Student: How does a binder grip a surface where greasy side chains lie beside charged ones? It has to cover the first kind without stranding the second away from water. The target is an anti-sigma factor antagonist from Solirubrobacterales, and the binder is a 71-residue helical minibinder.

Target: MNVDGAALTSAQHGDHVIISVSGELDVFNAARIVALVEAAVPTHAHGAVIDLSDVGFLDSTAIRKLFALTSRLGERRQRVRLVTPGGSIVLRTLQLVEFGRAAPLHDSLEEALAELA

Starting binder: MSRRELEEILEVLRRKLRKWKEKSEKHDPRPAFSALADFILMLARIYRDDPEILEALKDFAREVIREFRRL

Backbone model:
Amino acid sequence: MNVDGAALTSAQHGDHVIISVSGELDVFNAARIVALVEAAVPTHAHGAVIDLSDVGFLDSTAIRKLFALTSRLGERRQRVRLVTPGGSIVLRTLQLVEFGRAAPLHDSLEEALAELA
Amino acid sequence: MSRRELEEILEVLRRKLRKWKEKSEKHDPRPAFSALADFILMLARIYRDDPEILEALKDFAREVIREFRRL
């Protein structure tokens, strides 16, 4: 699914869903992309791994919507983990806003999946 | 952050500025301008001890302001 410079795919992984996002999330597409991420998580899933490895940009609007998403899923007892490669500006901005308090940040999809086991 | 990583993010920000300009014919440009300004400020906080990076951010901020004034 491609929305104004960003794309999303999903795949089931046991009791979790892996949602891979690519491109750039900004004020023009963040609401739609985050809604699609939420829709991709079945209500019976234990949680989601949102892989941002191919996301080159998050603005403050996108970050706020990701916070709100983690809250909504948490109210449904669905836990979120993010994948953000080390050394990226996306990781540094998420660290600046202390996003790890809402969802663990992982360097790789492999690391995130290992934590589910 | 390496100089190369900063140059990559500045190129992304320039693409965002172009996207914002294209969309301003159909949308209020102020939310996009505010989002870019907020992100520049976040970067300045991250790199507050790096004068070369701060100067590059100031140069980009001036570019954003110039483009806003043309709208």

Tutor: Every structure and binding effect here is computed, not measured. The binder's first helix faces the target's acidic Asp4, Glu24 and Asp26, while its second reaches the target's Ile89, Arg92, Thr93 and Leu96. Both touch the target's Phe28 and Phe57. Each candidate carries substitutions in the template, the best binder so far, and is compared with it.

Student: Give me a call on Ile9Leu with Met42Ile: keep, cut, or indifferent?

Tutor: Indifferent; predicted binding is flat, so the template stays. Position 9, in the first helix, goes from grazing the target's Ile89 to no lasting contact. In the second helix, Ile42 rests against the target's Thr93 and Leu96 as methionine did. The binder's Asp38 gains a salt bridge to the target's Arg64, without evident benefit.

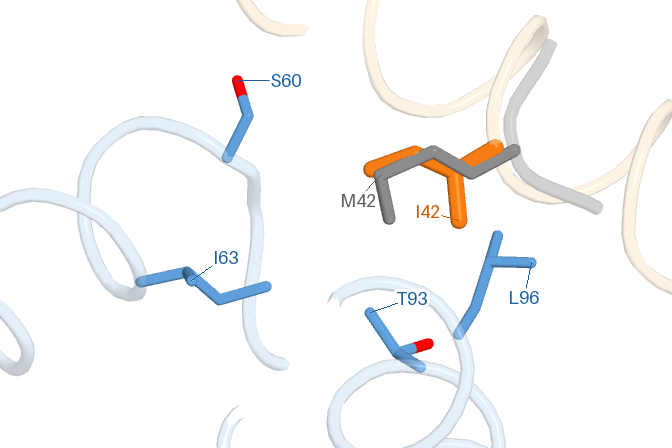
Met42Ile near the target's Thr93 and Leu96, with the old side chain gray, the new one orange and target residues blue. The close-ups each come from a single predicted structure, whose polar contacts are dashed; a bond that most other predictions lack is treated as absent in the text.

Student: Does Arg15Pro with Ala32Met compromise recognition of the target?

Tutor: Yes, predicted recognition suffers, and the pair is dropped. Arg15 forms a salt bridge with the target's Glu24, and Ala32 sits against its Phe28; the candidate has no reliable bound arrangement. Proline removes the charge and may disrupt the first helix, while methionine may crowd the ring. Either could be responsible.

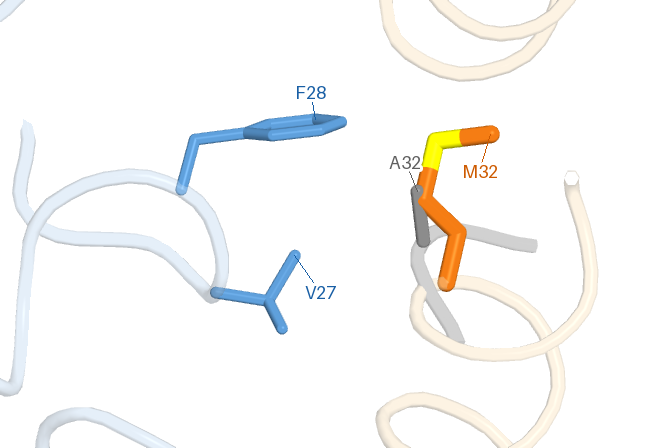
Ala32Met beside the target's Val27 and Phe28.

Student: Does Ala35Ile raise, lower, or preserve binding?

Tutor: It lowers predicted binding, so alanine stays. Ala35, in the second helix, just brushes the target's Asp59, Ser60 and Thr61. With isoleucine, the binder cannot be placed with confidence. Light contact need not mean spare room: a branched side chain may hold the helix off the surface.

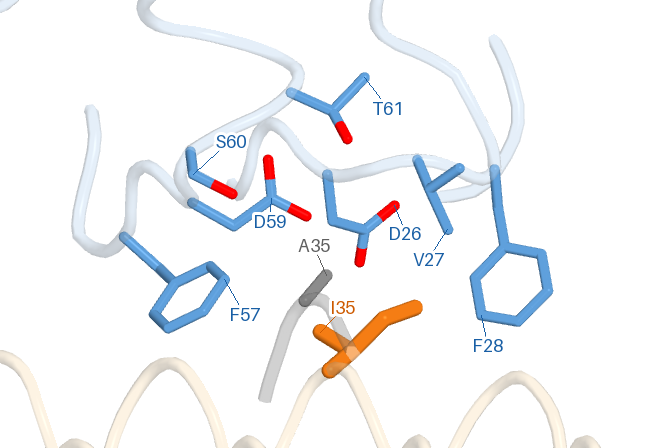
Ala35Ile with the target's Val27, Asp59, Ser60 and Thr61.

Student: What is your call on Phe39Thr?

Tutor: Keep; predicted binding improves, and this becomes the template. Both residues lie against the target's Phe57, and farther along the second helix the binder's Tyr47 now packs against the target's Arg92. Perhaps the smaller threonine lets the helix settle more comfortably while still covering the ring.

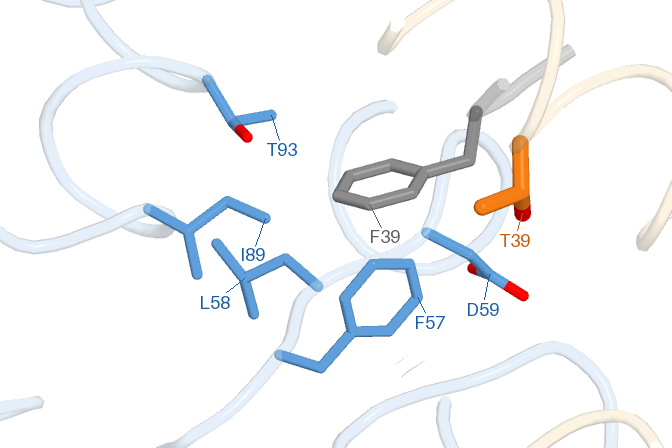
Phe39Thr near the target's Phe57, Leu58 and Asp59.

Student: Is recognition compromised by Leu43Ile with Tyr47Met?

Tutor: No, predicted recognition is about the same, and the template stands. Position 43 loses its hold on the target's Ile89, and Met47 only skims the Arg92 that tyrosine leaned on. The binder's Lys19 also loses a hydrogen bond to the target's Asp4 backbone. Gains may offset this: the binder's Leu13 meets the target's Phe57, and its Asp38 reaches the target's Ser60 and Arg64.

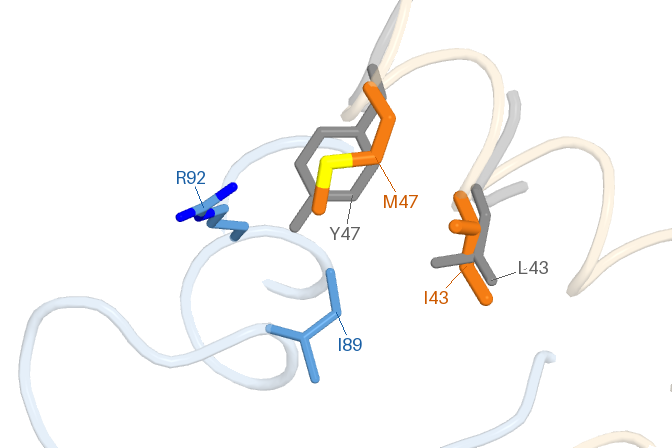
Leu43Ile and Tyr47Met facing the target's Ile89 and Arg92.

Student: Which way does Lys19Arg move binding?

Tutor: It roughly preserves predicted binding, so lysine stays. Lys19, in the first helix, bonds to the target's Asp4 backbone, pairs with its Asp26 and touches its Phe28. Arginine retains all that, adding a salt bridge to Asp4 and packing against Asp26. The extra contacts bring no clear advantage, suggesting either positive side chain serves here.

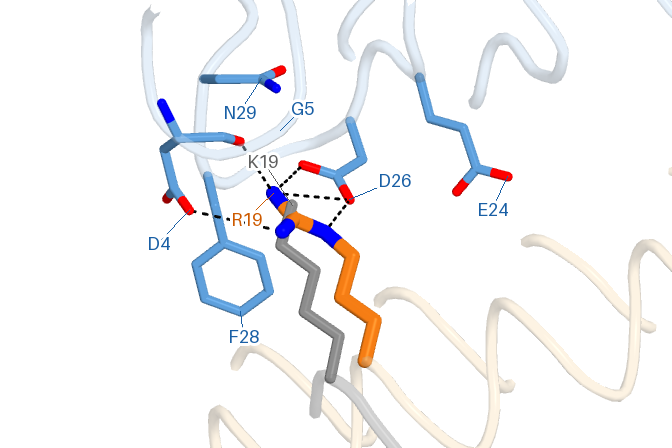
Lys19Arg among the target's Asp4, Asp26 and Phe28.

Student: Keep, cut, or indifferent on Ala35Leu with Ile46Glu?

Tutor: Cut; predicted binding worsens sharply. In this template, Ala35 rests on the target's Val27, and Ile46, in the second helix, covers its Arg92, Thr93 and Leu96. No dependable complex emerges afterward. Glutamate might seem a partner for Arg92, but it puts charge against a leucine. Extra bulk at 35 is an equally plausible culprit.

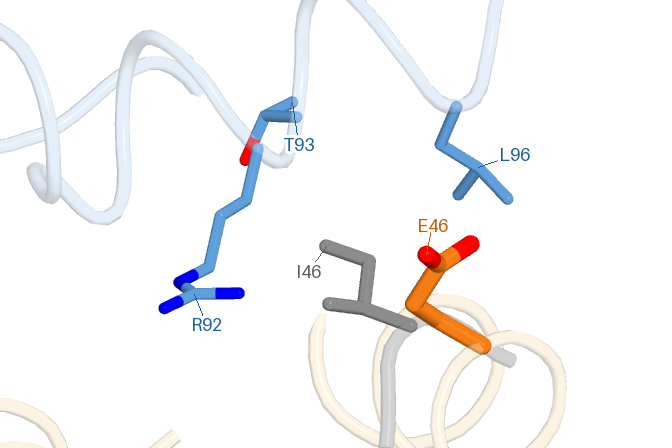
Ile46Glu by the target's Arg92, Thr93 and Leu96, with the variant laid onto the earlier design's pose.

Student: Does Lys16Arg compromise recognition?

Tutor: No, predicted recognition improves, giving a new template. Lys16, in the first helix, bridges the target's Glu24 and Asp26 and lies against its Phe57. Arginine does the same and also packs against Asp26, although the binder's Ala35 eases off the target's Val27. The broad, flat guanidinium group probably spans two carboxylates better than lysine's compact tip.

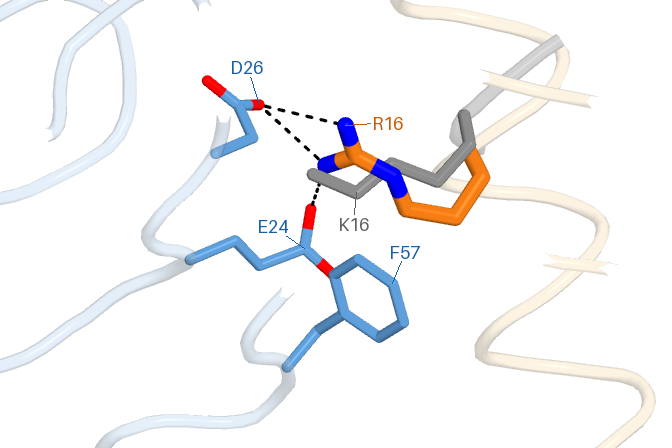
Lys16Arg with the target's Glu24, Asp26 and Phe57.

Student: Do Lys19Phe and Ile46His raise, lower, or preserve binding?

Tutor: They lower predicted binding greatly and are discarded. The candidate has no trustworthy placement. Phenylalanine might suit the target's Phe28, but cannot replace lysine's salt bridges to its Asp4 and Asp26. Histidine brings a polar ring where isoleucine covered the target's Arg92, Thr93 and Leu96. Their separate costs are unknown.

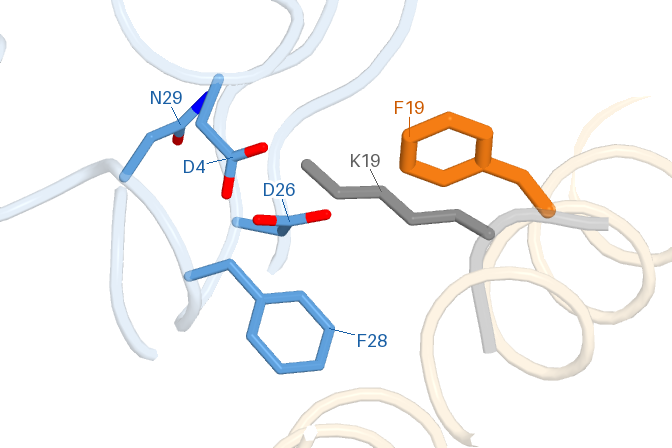
Lys19Phe near the target's Asp4, Asp26 and Phe28.

Student: Give me a call on Ala35Val with Ile46Ser.

Tutor: Cut; predicted binding is far worse, with no convincing fit to the target. Ala35 only grazes the target's Val27 here, yet valine could crowd that spot, as isoleucine apparently does. Serine is small and polar, and would probably leave the target's Thr93 and Leu96 poorly covered. Both may contribute.

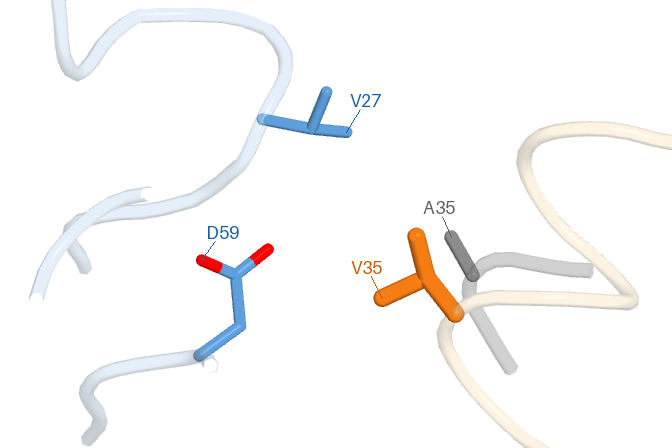
Ala35Val near the target's Val27 and Asp59, with the variant laid onto the earlier design's pose.

Student: Does recognition suffer with Ile9Tyr?

Tutor: Yes, severely in the prediction, so isoleucine stays. Ile9 nestles against the target's Ile89, whereas the tyrosine candidate finds no reliable position. Leucine was tolerated in an earlier pair even without lasting contact, so the trouble is more likely tyrosine's bulk or hydroxyl than the loss of that touch.

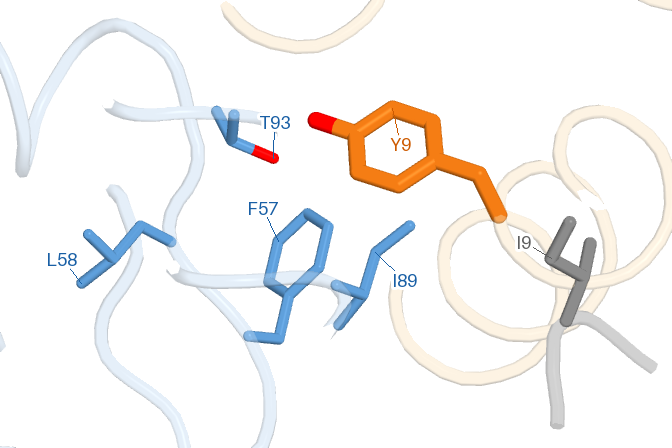
Ile9Tyr near the target's Phe57 and Ile89.

Student: What do Lys19Arg and Pro31Arg together do to binding?

Tutor: They raise predicted binding, and both enter the template. Arg19 retains the bonds to the target's Asp4 and Asp26, and packs against Asp4 instead of Phe28. Arg31, in the second helix, reaches that Phe28, where proline had no lasting contact. The binder's Arg15 gains a hydrogen bond to the target's Gly56 backbone, though its Glu22 comes near the target's like-charged Asp4. Lys19Arg alone was neutral on an earlier template, which points toward Arg31 or the combination, without proving either.

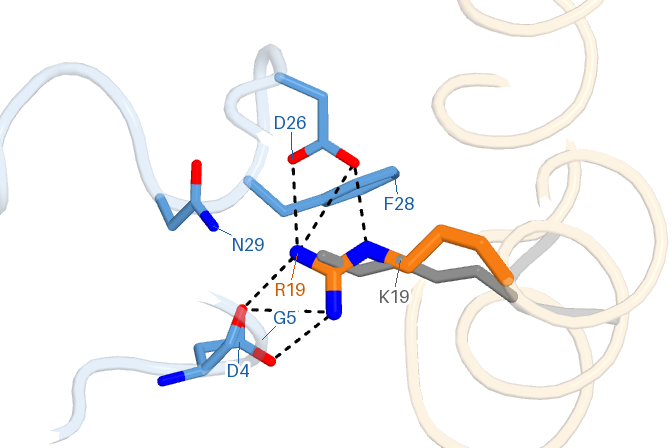
Lys19Arg beside the target's Asp4, Asp26 and Phe28.

Student: Keep, cut, or indifferent on Trp20Met with Lys26Glu?

Tutor: Keep; predicted binding improves, and the template takes both. In the first helix, flexible Met20 settles against the target's Phe28, which tryptophan did not steadily reach. The binder's position 26 makes no lasting contact either way. Its Asp38 gains a hydrogen bond to the target's Ser60 backbone but approaches the target's acidic Asp59. The binder's Glu22 leaves the target's Asp4, and its Ile9 leaves the target's Ile89. The credit cannot be divided.

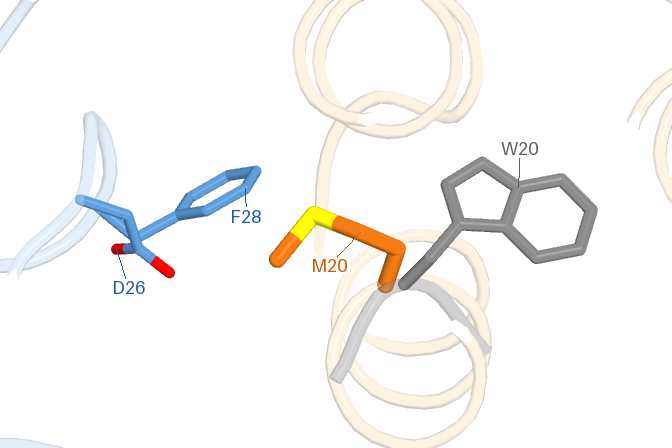
Trp20Met near the target's Asp26 and Phe28.

Student: Do Glu8Leu and Arg19Glu compromise recognition?

Tutor: Yes, predicted recognition is badly compromised, and neither is retained. No credible complex is found. Glu8, in the first helix, scarcely meets the target's Gly87, whereas Arg19 pairs with its Asp4 and Asp26. Placing a negative charge between those acids is the likelier cause, although the two substitutions are not separated.

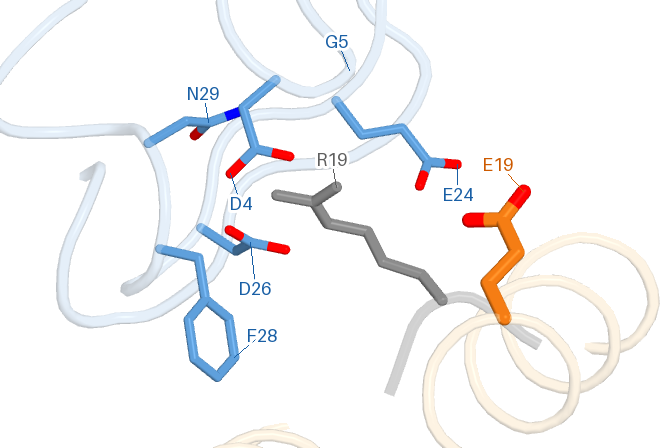
Arg19Glu facing the target's Asp4 and Asp26, with the variant laid onto the earlier design's pose.

Student: Do Val12Lys and Met42Ile raise, lower, or preserve binding?

Tutor: They raise predicted binding and join the template. Lys12, in the first helix, keeps valine's packing against the target's Phe57 and Ile89 and adds a hydrogen bond to its Gly56 backbone. Lysine can do both because it has a hydrocarbon stem and a polar tip. Position 42 exchanges the target's Phe57, Asp59 and Thr93 for its Leu96. The binder's Arg19 and Ala32 replace its Met20 and Arg31 against the target's Phe28. Met42Ile was in a neutral pair earlier, so Lys12 is a plausible but unproven source of the gain.

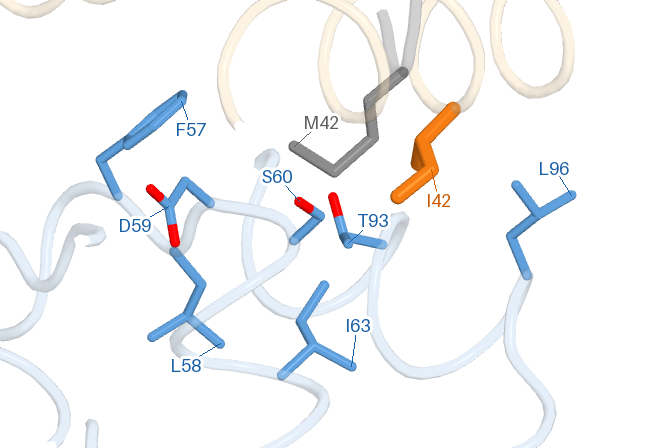
Met42Ile among the target's Phe57, Asp59, Thr93 and Leu96.

Student: Your call on Leu6Lys with Ala35Ile?

Tutor: Cut; predicted binding worsens. Position 6, in the first helix, has no steady contact either way. Ile35 touches the target's Val27 and Asp59 but lacks alanine's backbone hydrogen bond to its Ser60. Although the binder's Asp38 engages Ser60, its Arg16, Arg31 and Ala32 lose packing against the target's Asp26, Val27 and Phe28, respectively. That fits crowding at 35, though Lys6 may contribute.

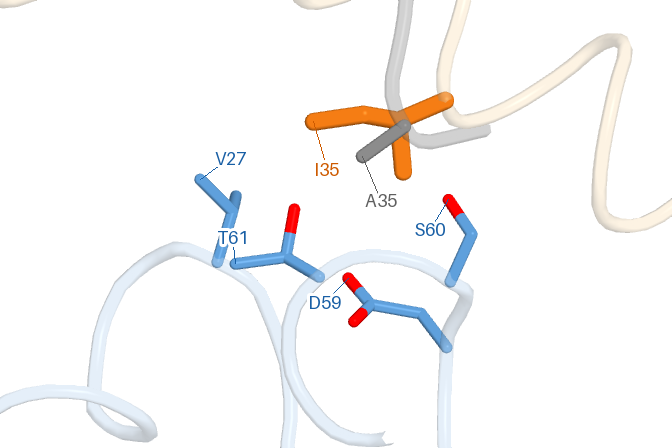
Ala35Ile beside the target's Val27, Asp59 and Ser60.

Student: Is recognition compromised by Leu13Trp with Arg16His?

Tutor: Yes, predicted recognition falls steeply, and the template stands. The bound arrangement becomes uncertain. Leu13, in the first helix, only brushes the target's Phe57, and tryptophan may not fit there. Histidine, shorter and mostly uncharged, is unlikely to reproduce Arg16's salt bridges to the target's Glu24 and Asp26. Either could explain the loss.

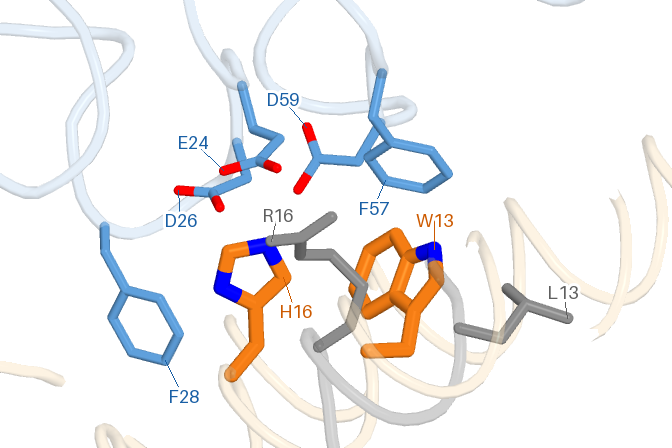
Leu13Trp and Arg16His near the target's Glu24, Asp26 and Phe57.

Student: Which design comes out best overall?

Tutor: The template carrying Val12Lys, Lys16Arg, Lys19Arg, Trp20Met, Lys26Glu, Pro31Arg, Phe39Thr and Met42Ile. It is predicted to bind far better than the starting binder, with a confidently modelled interface.

Final binder: MSRRELEEILEKLRRRLRRMKEKSEEHDPRRAFSALADTILILARIYRDDPEILEALKDFAREVIREFRRL

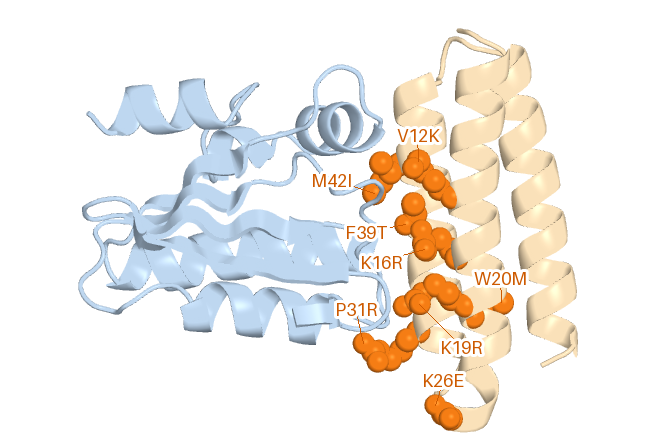
The final complex, with the target pale blue, the binder pale orange and side chains that differ from the start as orange spheres.

Student: So what does this target want from a binder?

Tutor: The predictions favor positive side chains at binder positions 15, 16, 19 and 23, facing the target's Asp4, Glu24 and Asp26, with arginine preferred to lysine at 16. They favor lysine at 12, at least alongside Ile42, lying against the target's Phe57 and Ile89 while reaching its Gly56 backbone.

On the second helix, they favor small residues in the middle, alanine at 35 and threonine at 39, with Ala32 against the target's Phe28. Beyond these, hydrophobic Ile42 and Ile46 cover the target's Leu96, while 43 and 47 tolerate some change. The binder's Glu5 and Asp38 supply negative partners for the target's Arg92 and Arg64.

The clearest things to avoid are bulk at 35 and tyrosine at 9. Paired substitutions also argue, less directly, against proline at 15, losing the positive charge at 16 or 19, and polar residues at 46.